Scientist: A tryptophan sits on one of the target's helices, just past a loop bearing two phenylalanines. That site belongs to a DUF1018 domain-containing protein from Comamonadaceae, and the binder is a 67-residue miniprotein.

Target sequence: MARTFATHTNRPVVEAQRKRDLGLIHQGKSALHWSDDDYRYHLKQLTGKTSAADLDHGARRKVLAHMETLGFKPKSTFKPFDQAAKIRWLWRKLGEAGGVRDASDAALLAFVGRTAGMGVADLKFLPVAQASTVIEALKAWLDRAKRAQGAPRV

Starting binder: SNMTIEEVKSKLKYYSKMLKNLKSPEEEDEIKSGLQEIAKFFGVEDIIDDNPEFIIDQFMKNLEMLQ

This is the structural model for those sequences.
């Protein structure tokens, strides 16, 4: 069958899968340093299409499999699995627990810079090892703030 | 895979409420199992964090991006 129609009940799952696949393909293009012309060439050779938007799920998986053979290590586009999201979540929980008076982004970046031992303009630039250190420090701080039972003090 | 956005949203709200008023280890197990199923909706093979509150928060944010 040249055409396949998703049912109404499956449309949101199909759209989520499509968005995830397209994000990963974009990631792979960037990681492999493909020009737009290289990218369209590879898409055409693998799938017969020149735009990823025109690919079905099977075709998108084929492209990703090929990129992986060239050394691309895809990361999930699902944000809760990146360290920056975890750091921001812990900071918010710490503010809610009364462990820090200023729960702003500026205050977070200052703490991160001190803890990681490097200047950080944006958490996305924080290397994995330093981000892990920050995460463990925030977890320990949050535990202490929760045990303090809201005991006052600045 | 068979869930709609609305079904996922309803389950996430249900689990969030249950987590805030957690009464038993069985409820915690139900939440973790349900979140693993929802991870499949987002196309993730593994949940890489063990804190269900963080997972629910991030799933809700990603669900809003799909709308």
């Amino acid at each position: 069958m040249a055409r396949t129609f998703a049912t109404h009940t499956n449309r949101p799952v199909v759209e989520a899968q499509r968005k995830r696949d397209l994000g990963l393909i974009h990631q792979g293009k960037s990681a492999l340093h493909w020009s737009d012309d290289d990218y369209r060439y590879h898409l055409k050779q693998l799938t017969g299409k020149t735009s990823a938007a025109d690919l079905d799920h099977g075709a998108r998986r084929k492209v990703l499999a090929h990129m992986e053979t060239l050394g691309f290590k895809p990361k999930s586009t699902f944000k809760p699995f990146d360290q920056a999201a975890k750091i921001r979540w812990l900071w918010r929980k710490l503010g809610e627990a009364g462990g820090v008076r200023d729960a702003s982004d500026a205050a977070l970046l200052a703490f991160v810079g001190r803890t990681a031992g490097m200047g950080v303009a944006d958490l996305k630039f924080l290397p994995v090892a330093q981000a892990s250190t920050v995460i463990e420090a925030l977890k320990a701080w949050l535990d202490r703030a929760k045990r303090a039972q809201g005991a006052p003090r600045v | 895979s068979n869930m709609t956005i609305e079904e996922v949203k309803s389950k996430l709200k249900y689990y969030s409420k249950m987590l805030k008023n957690l009464k038993s280890p069985e409820e915690e197990d139900e939440i973790k199992s349900g979140l693993q199923e929802i991870a499949k909706f987002f196309g993730v093979e593994d949940i890489i964090d063990d804190n269900p509150e963080f997972i629910i928060d991030q799933f809700m944010k990603n669900l809003e991006m799909l709308q």

Colleague: Every structure and binding outcome here is computed, not measured.

Scientist: What about the binder mutant E53->Y/F54->Y? On helix 3, E53 lies against target W89 and salt-bridges K93, while F54 contacts A85, K86 and W89.

Colleague: It is predicted to bind worse than the start, with no reliable pose. Losing the salt bridge may matter, but the mutations can't be separated.

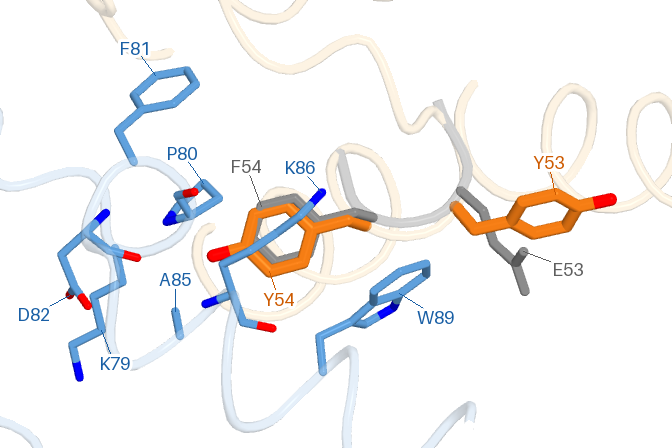
E53->Y/F54->Y overlaid on the earlier pose near target F81, K86 and W89, with old side chains gray, new ones orange and target residues blue. Only one of the repeated predictions is pictured each time, with dashes for its possible hydrogen bonds; the text follows the consensus of the predictions, so the two can differ.

Scientist: And Q58->W/N62->W? These helix 3 residues rest on target P80 and F78, respectively.

Colleague: Predicted affinity falls, again without a trustworthy pose. The tryptophans may be too bulky beside that loop.

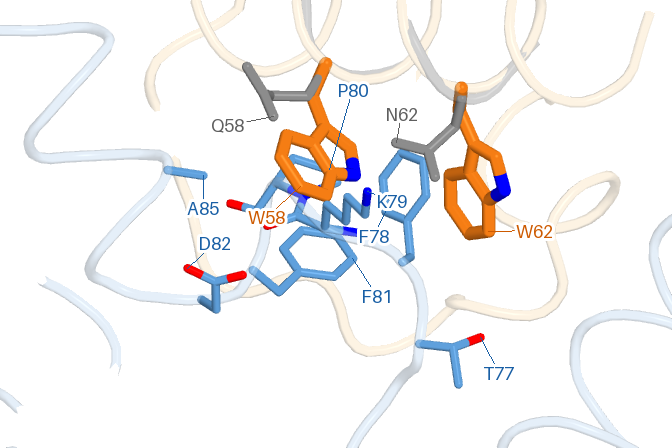
Q58->W/N62->W overlaid on the earlier pose near target F78, K79 and P80.

Scientist: What does E6->Y/I48->T do? E6, on helix 1, has no stable contact, and loop residue I48 leans on target F81.

Colleague: This mutant is superior by the score and becomes the working design. Y6 finds no lasting partner and T48 only grazes F81, but the binder shifts: its D57 hydrogen-bonds to target W89, and its Q58 to the P80 backbone. Those bonds may explain the gain, though neither mutation alone can be credited.

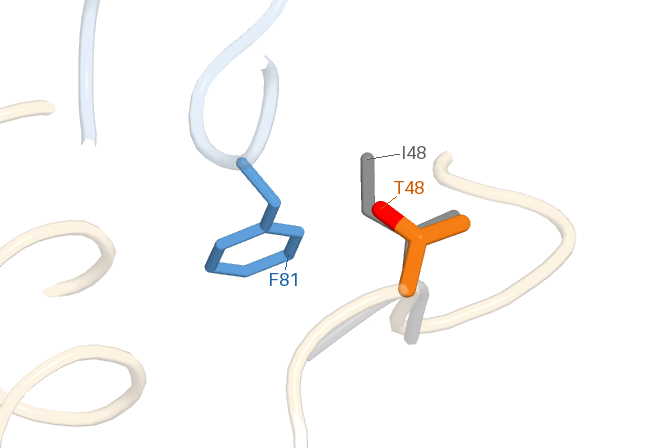
I48->T beside target F81, with the old binder overlaid on the new pose.

Scientist: Suppose we follow with T48->M, at that glancing contact with target F81?

Colleague: Predicted binding is weaker, so T48 stays. The pose moves, yet methionine makes scarcely any contact either, leaving the loss unexplained.

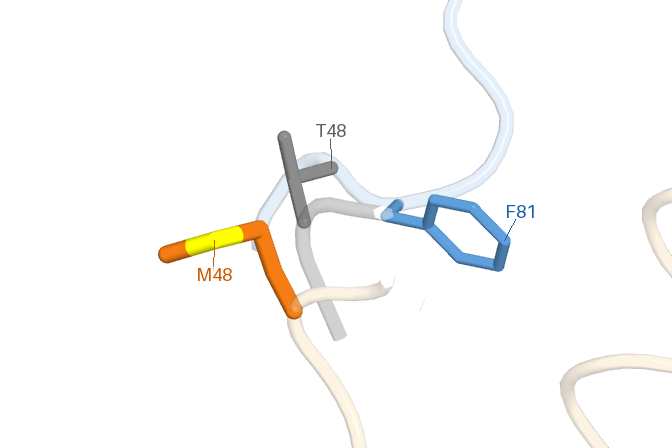
T48->M beside target F81.

Scientist: How about F59->Q/M65->F on helix 3? F59 now touches target F81, and M65 touches F78.

Colleague: Predicted affinity is about level, and neither is kept. Q59 still meets F81, while F65 spreads over target L24, S76, T77 and F78. But the shifted binder loses packing at I55 and Q58, and its K61 nears the like-charged target R92, so gains and losses may cancel.

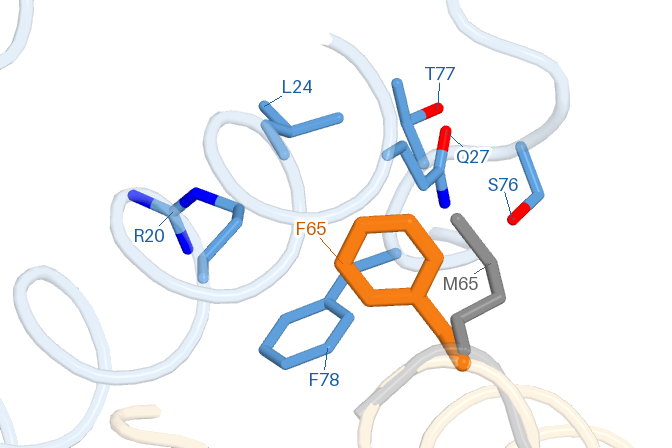
M65->F near target L24, S76, T77 and F78, with the old binder overlaid on the new pose.

Scientist: Loop residue I47 sits against target F81. What happens with I47->L?

Colleague: That is expected to reduce affinity. Leucine still reaches F81, but the pose changes and binder Q58 loses its hydrogen bond to target P80. Isoleucine's branching may help hold the binder in place.

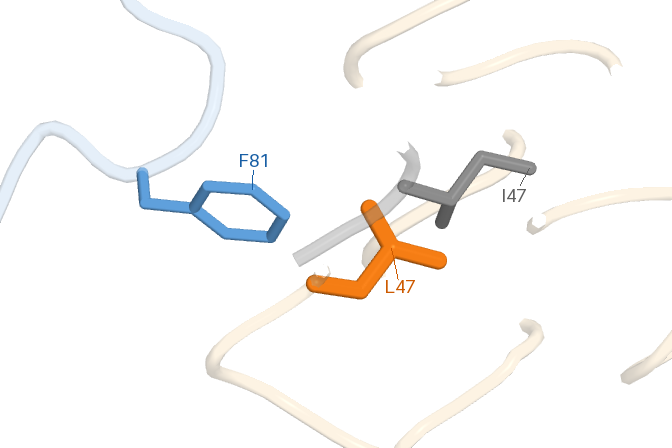
I47->L beside target F81.

Scientist: And F41->L on helix 2? F41 has no consistent contact in the working design.

Colleague: Predicted affinity rises, and L41 is carried forward. It nestles against target V13, and the binder repositions: M3 forms a backbone-to-backbone hydrogen bond with V13, while T4 and I5 meet target R11 and T9. The smaller hydrophobic side chain probably lets this stretch of target settle closer.

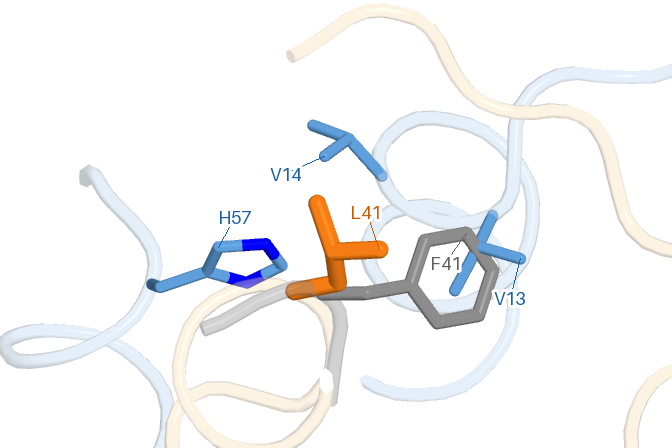
F41->L near target V13, V14 and H57, with the old binder overlaid on the new pose.

Scientist: What about F54->M? The ring now contacts target F81, A85, K86 and W89.

Colleague: The mutant is inferior by the score. Methionine keeps K86 and W89 but lets go of F81 and A85, and binder I47 also leaves F81. A flexible chain seems to fill this space less well than a flat ring.

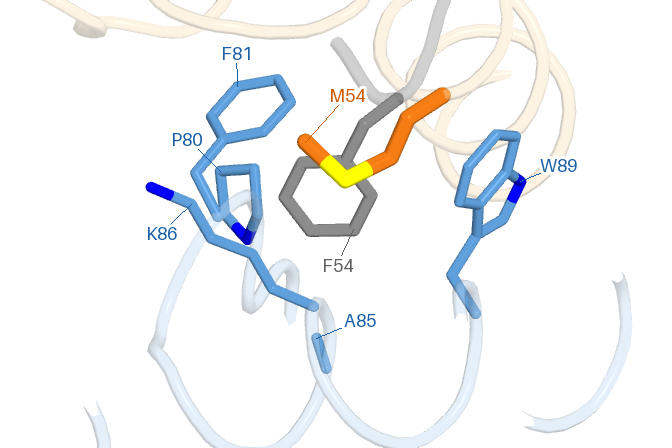
F54->M among target F81, A85, K86 and W89.

Scientist: And F54->Y by itself, among those same target residues?

Colleague: Predicted binding hardly changes, so F54 remains. Tyrosine keeps F81, K86 and W89, loses A85 and hydrogen-bonds to the target's P80 backbone. Its tolerance casts suspicion on E53->Y in the earlier pair, although the background differs.

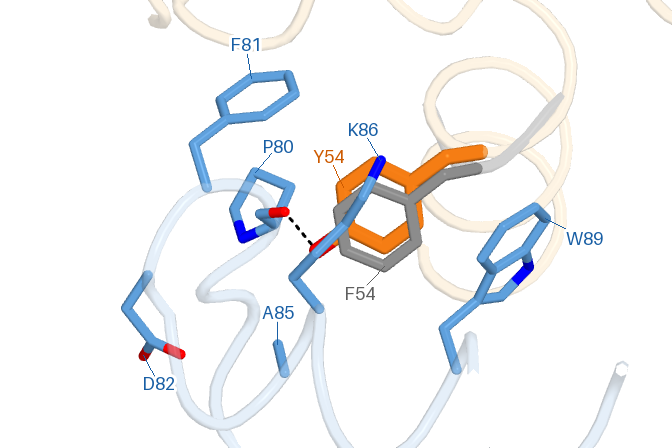
F54->Y among target P80, F81, K86 and W89.

Scientist: The binder's first residue just brushes target V14. What does S1->N do?

Colleague: By the score it is a tie, and it isn't adopted. Asparagine brushes V14 just as lightly.

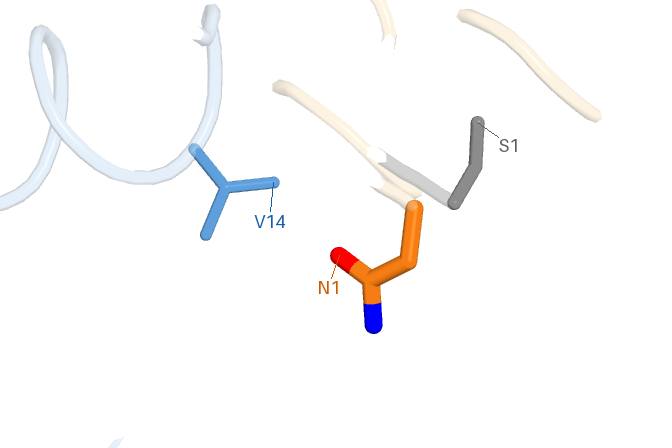
S1->N beside target V14.

Scientist: Then S1->N/K61->E? S1 has that faint contact, and K61, on helix 3, has no steady partner.

Colleague: Predicted binding is stronger, and both enter the working design. N1 stays marginal, while E61 lies against target K79, and binder N62 hydrogen-bonds to that lysine's backbone. Since S1->N alone is neutral, K61->E is the likely cause, perhaps by removing a positive charge near target K79 and R92.

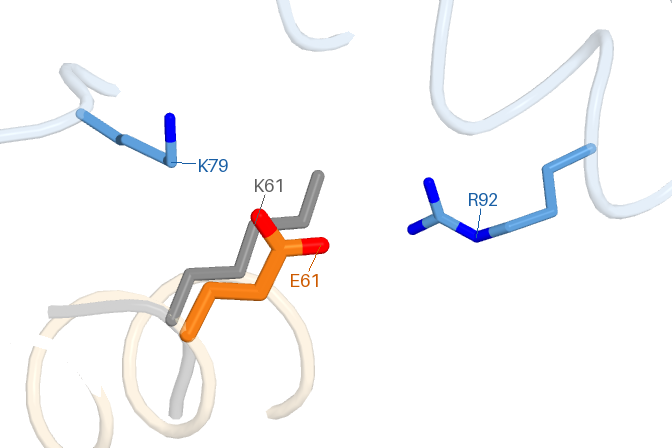
K61->E near target K79 and R92.

Scientist: What of K13->N, on binder helix 1, where the lysine has no regular target contact?

Colleague: Predicted affinity holds steady, and K13 stays. Asparagine finds no partner either, so the interface probably asks little of this position.

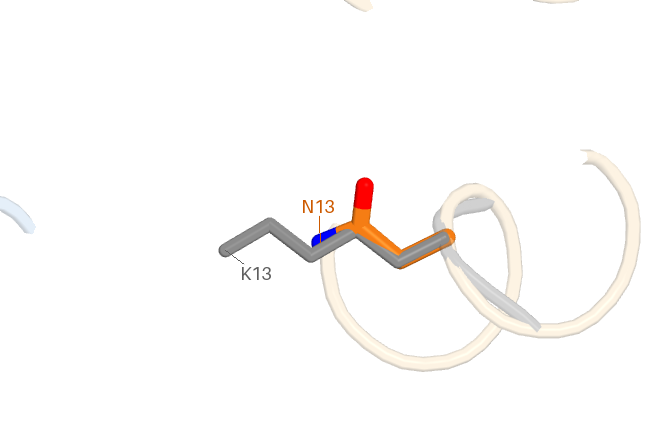
K13->N, with no target residue close enough to show.

Scientist: And Q58->V/L66->H? Q58 hydrogen-bonds to the target's P80 backbone and touches F81, while L66, ending helix 3, contacts A16, Q17 and R20.

Colleague: It is predicted to bind far worse. V58 touches P80 and F81 but can't make the hydrogen bond, and H66 merely skims target H8. Binder N62 also loses target K79, and M65 loses its bond to R20. The helix's grip seems to loosen, through either mutation or both.

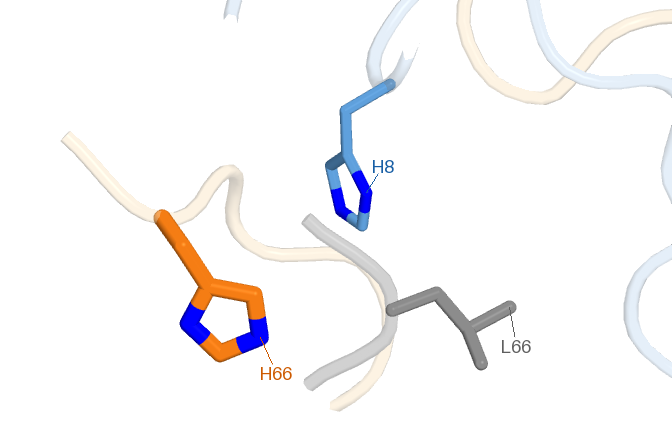
L66->H near target H8, with the old binder overlaid on the new pose.

Scientist: How does M3->H/E61->S fare? M3, near the N-terminus, bonds through its backbone to target V13, and E61 rests on K79.

Colleague: Predicted binding is much the same, so neither is retained. H3 preserves the backbone bond, and S61 hardly reaches K79. This suggests that shedding the binder's lysine matters more than having glutamate.

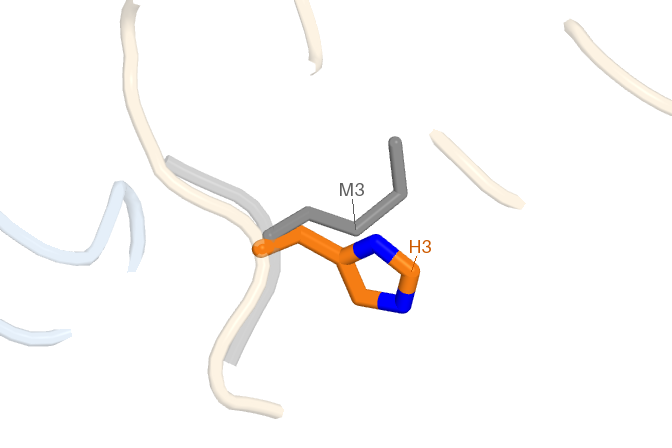
M3->H, with no target residue close enough to show.

Scientist: What about F54->I, where the ring meets target F81, A85, K86 and W89?

Colleague: Predicted affinity falls sharply, and no dependable pose emerges. Short, branched isoleucine probably can't span the space that phenylalanine or tyrosine fills.

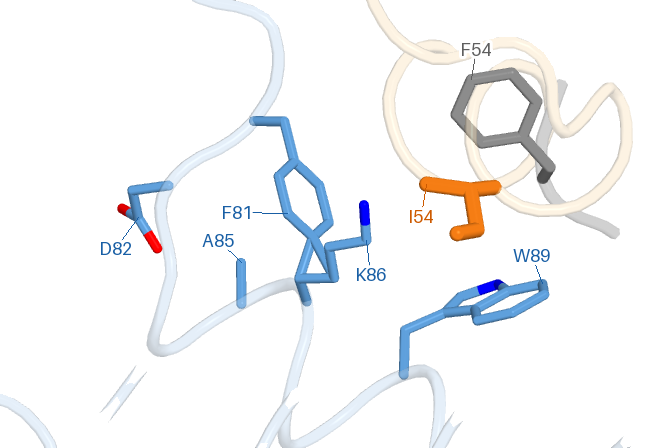
F54->I near target F81, A85, K86 and W89.

Scientist: And the reversion Y6->E? Y6 now lies against target T9, and their backbones share a hydrogen bond.

Colleague: It is roughly equal by the score, and Y6 stays. Glutamate keeps both interactions, so the ring looks dispensable. That hints that I48->T drove the earlier gain, though the design has since changed.

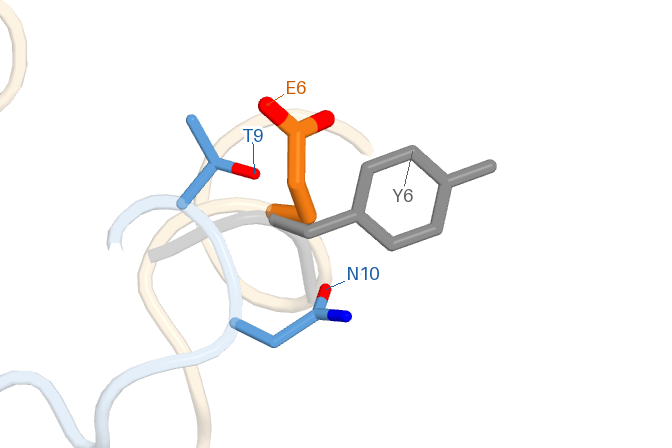
Y6->E beside target T9 and N10.

Scientist: What happens with Y6->T/I55->M? Y6 has those contacts with target T9, and I55, on helix 3, touches F81.

Colleague: This pair is expected to reduce affinity. T6 adds hydrogen bonds to target T9 and N10, and M55 still meets F81. However, binder F42, I47 and D49 lose packing against target V13, F81 and K86, respectively. That may outweigh the new bonds, and either mutation could be responsible.

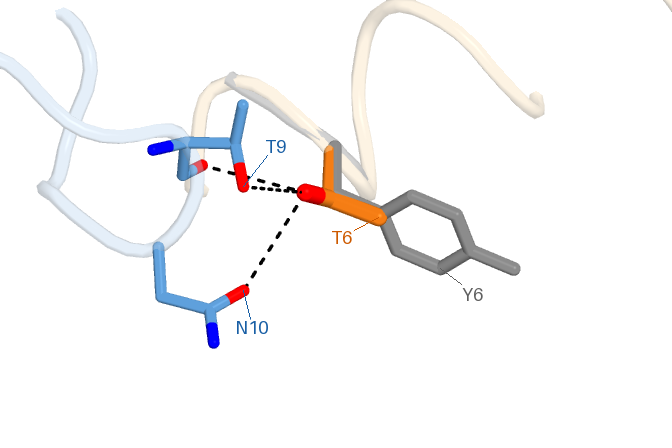
Y6->T beside target T9 and N10.

Scientist: So which design is best overall?

Colleague: The one carrying S1->N/E6->Y/F41->L/I48->T/K61->E. It has a confidently modelled interface and is predicted to bind far better than the start.

Its sequence: NNMTIYEVKSKLKYYSKMLKNLKSPEEEDEIKSGLQEIAKLFGVEDITDDNPEFIIDQFMENLEMLQ

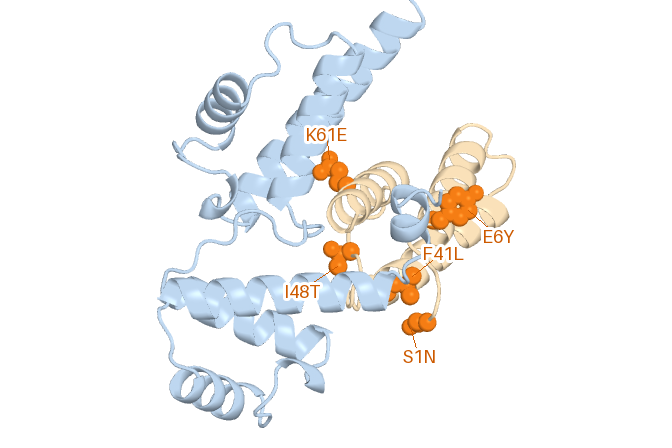
The final complex, with the target pale blue, the binder pale orange and side chains differing from the start as orange spheres.

Scientist: What does this target want from a binder?

Colleague: The predictions favor an aromatic ring at binder position 54, between target F81 and W89, with I47 and I55 also against F81. Acidic D49, E53 and D57 suit the target's K86 and K93, while polar Q58 and N62 hydrogen-bond to its backbone at P80 and K79. Leucine is favored at 41, against target V13, and L66 covers A16, Q17 and R20. The binder's N-terminus pairs with the target's backbone and tolerates some side-chain variation.

They disfavor methionine or isoleucine at 54, leucine at 47, methionine at 48 and probably a positive charge at 61. Replacing Q58 also looks risky, though it is only ever changed together with N62 or L66.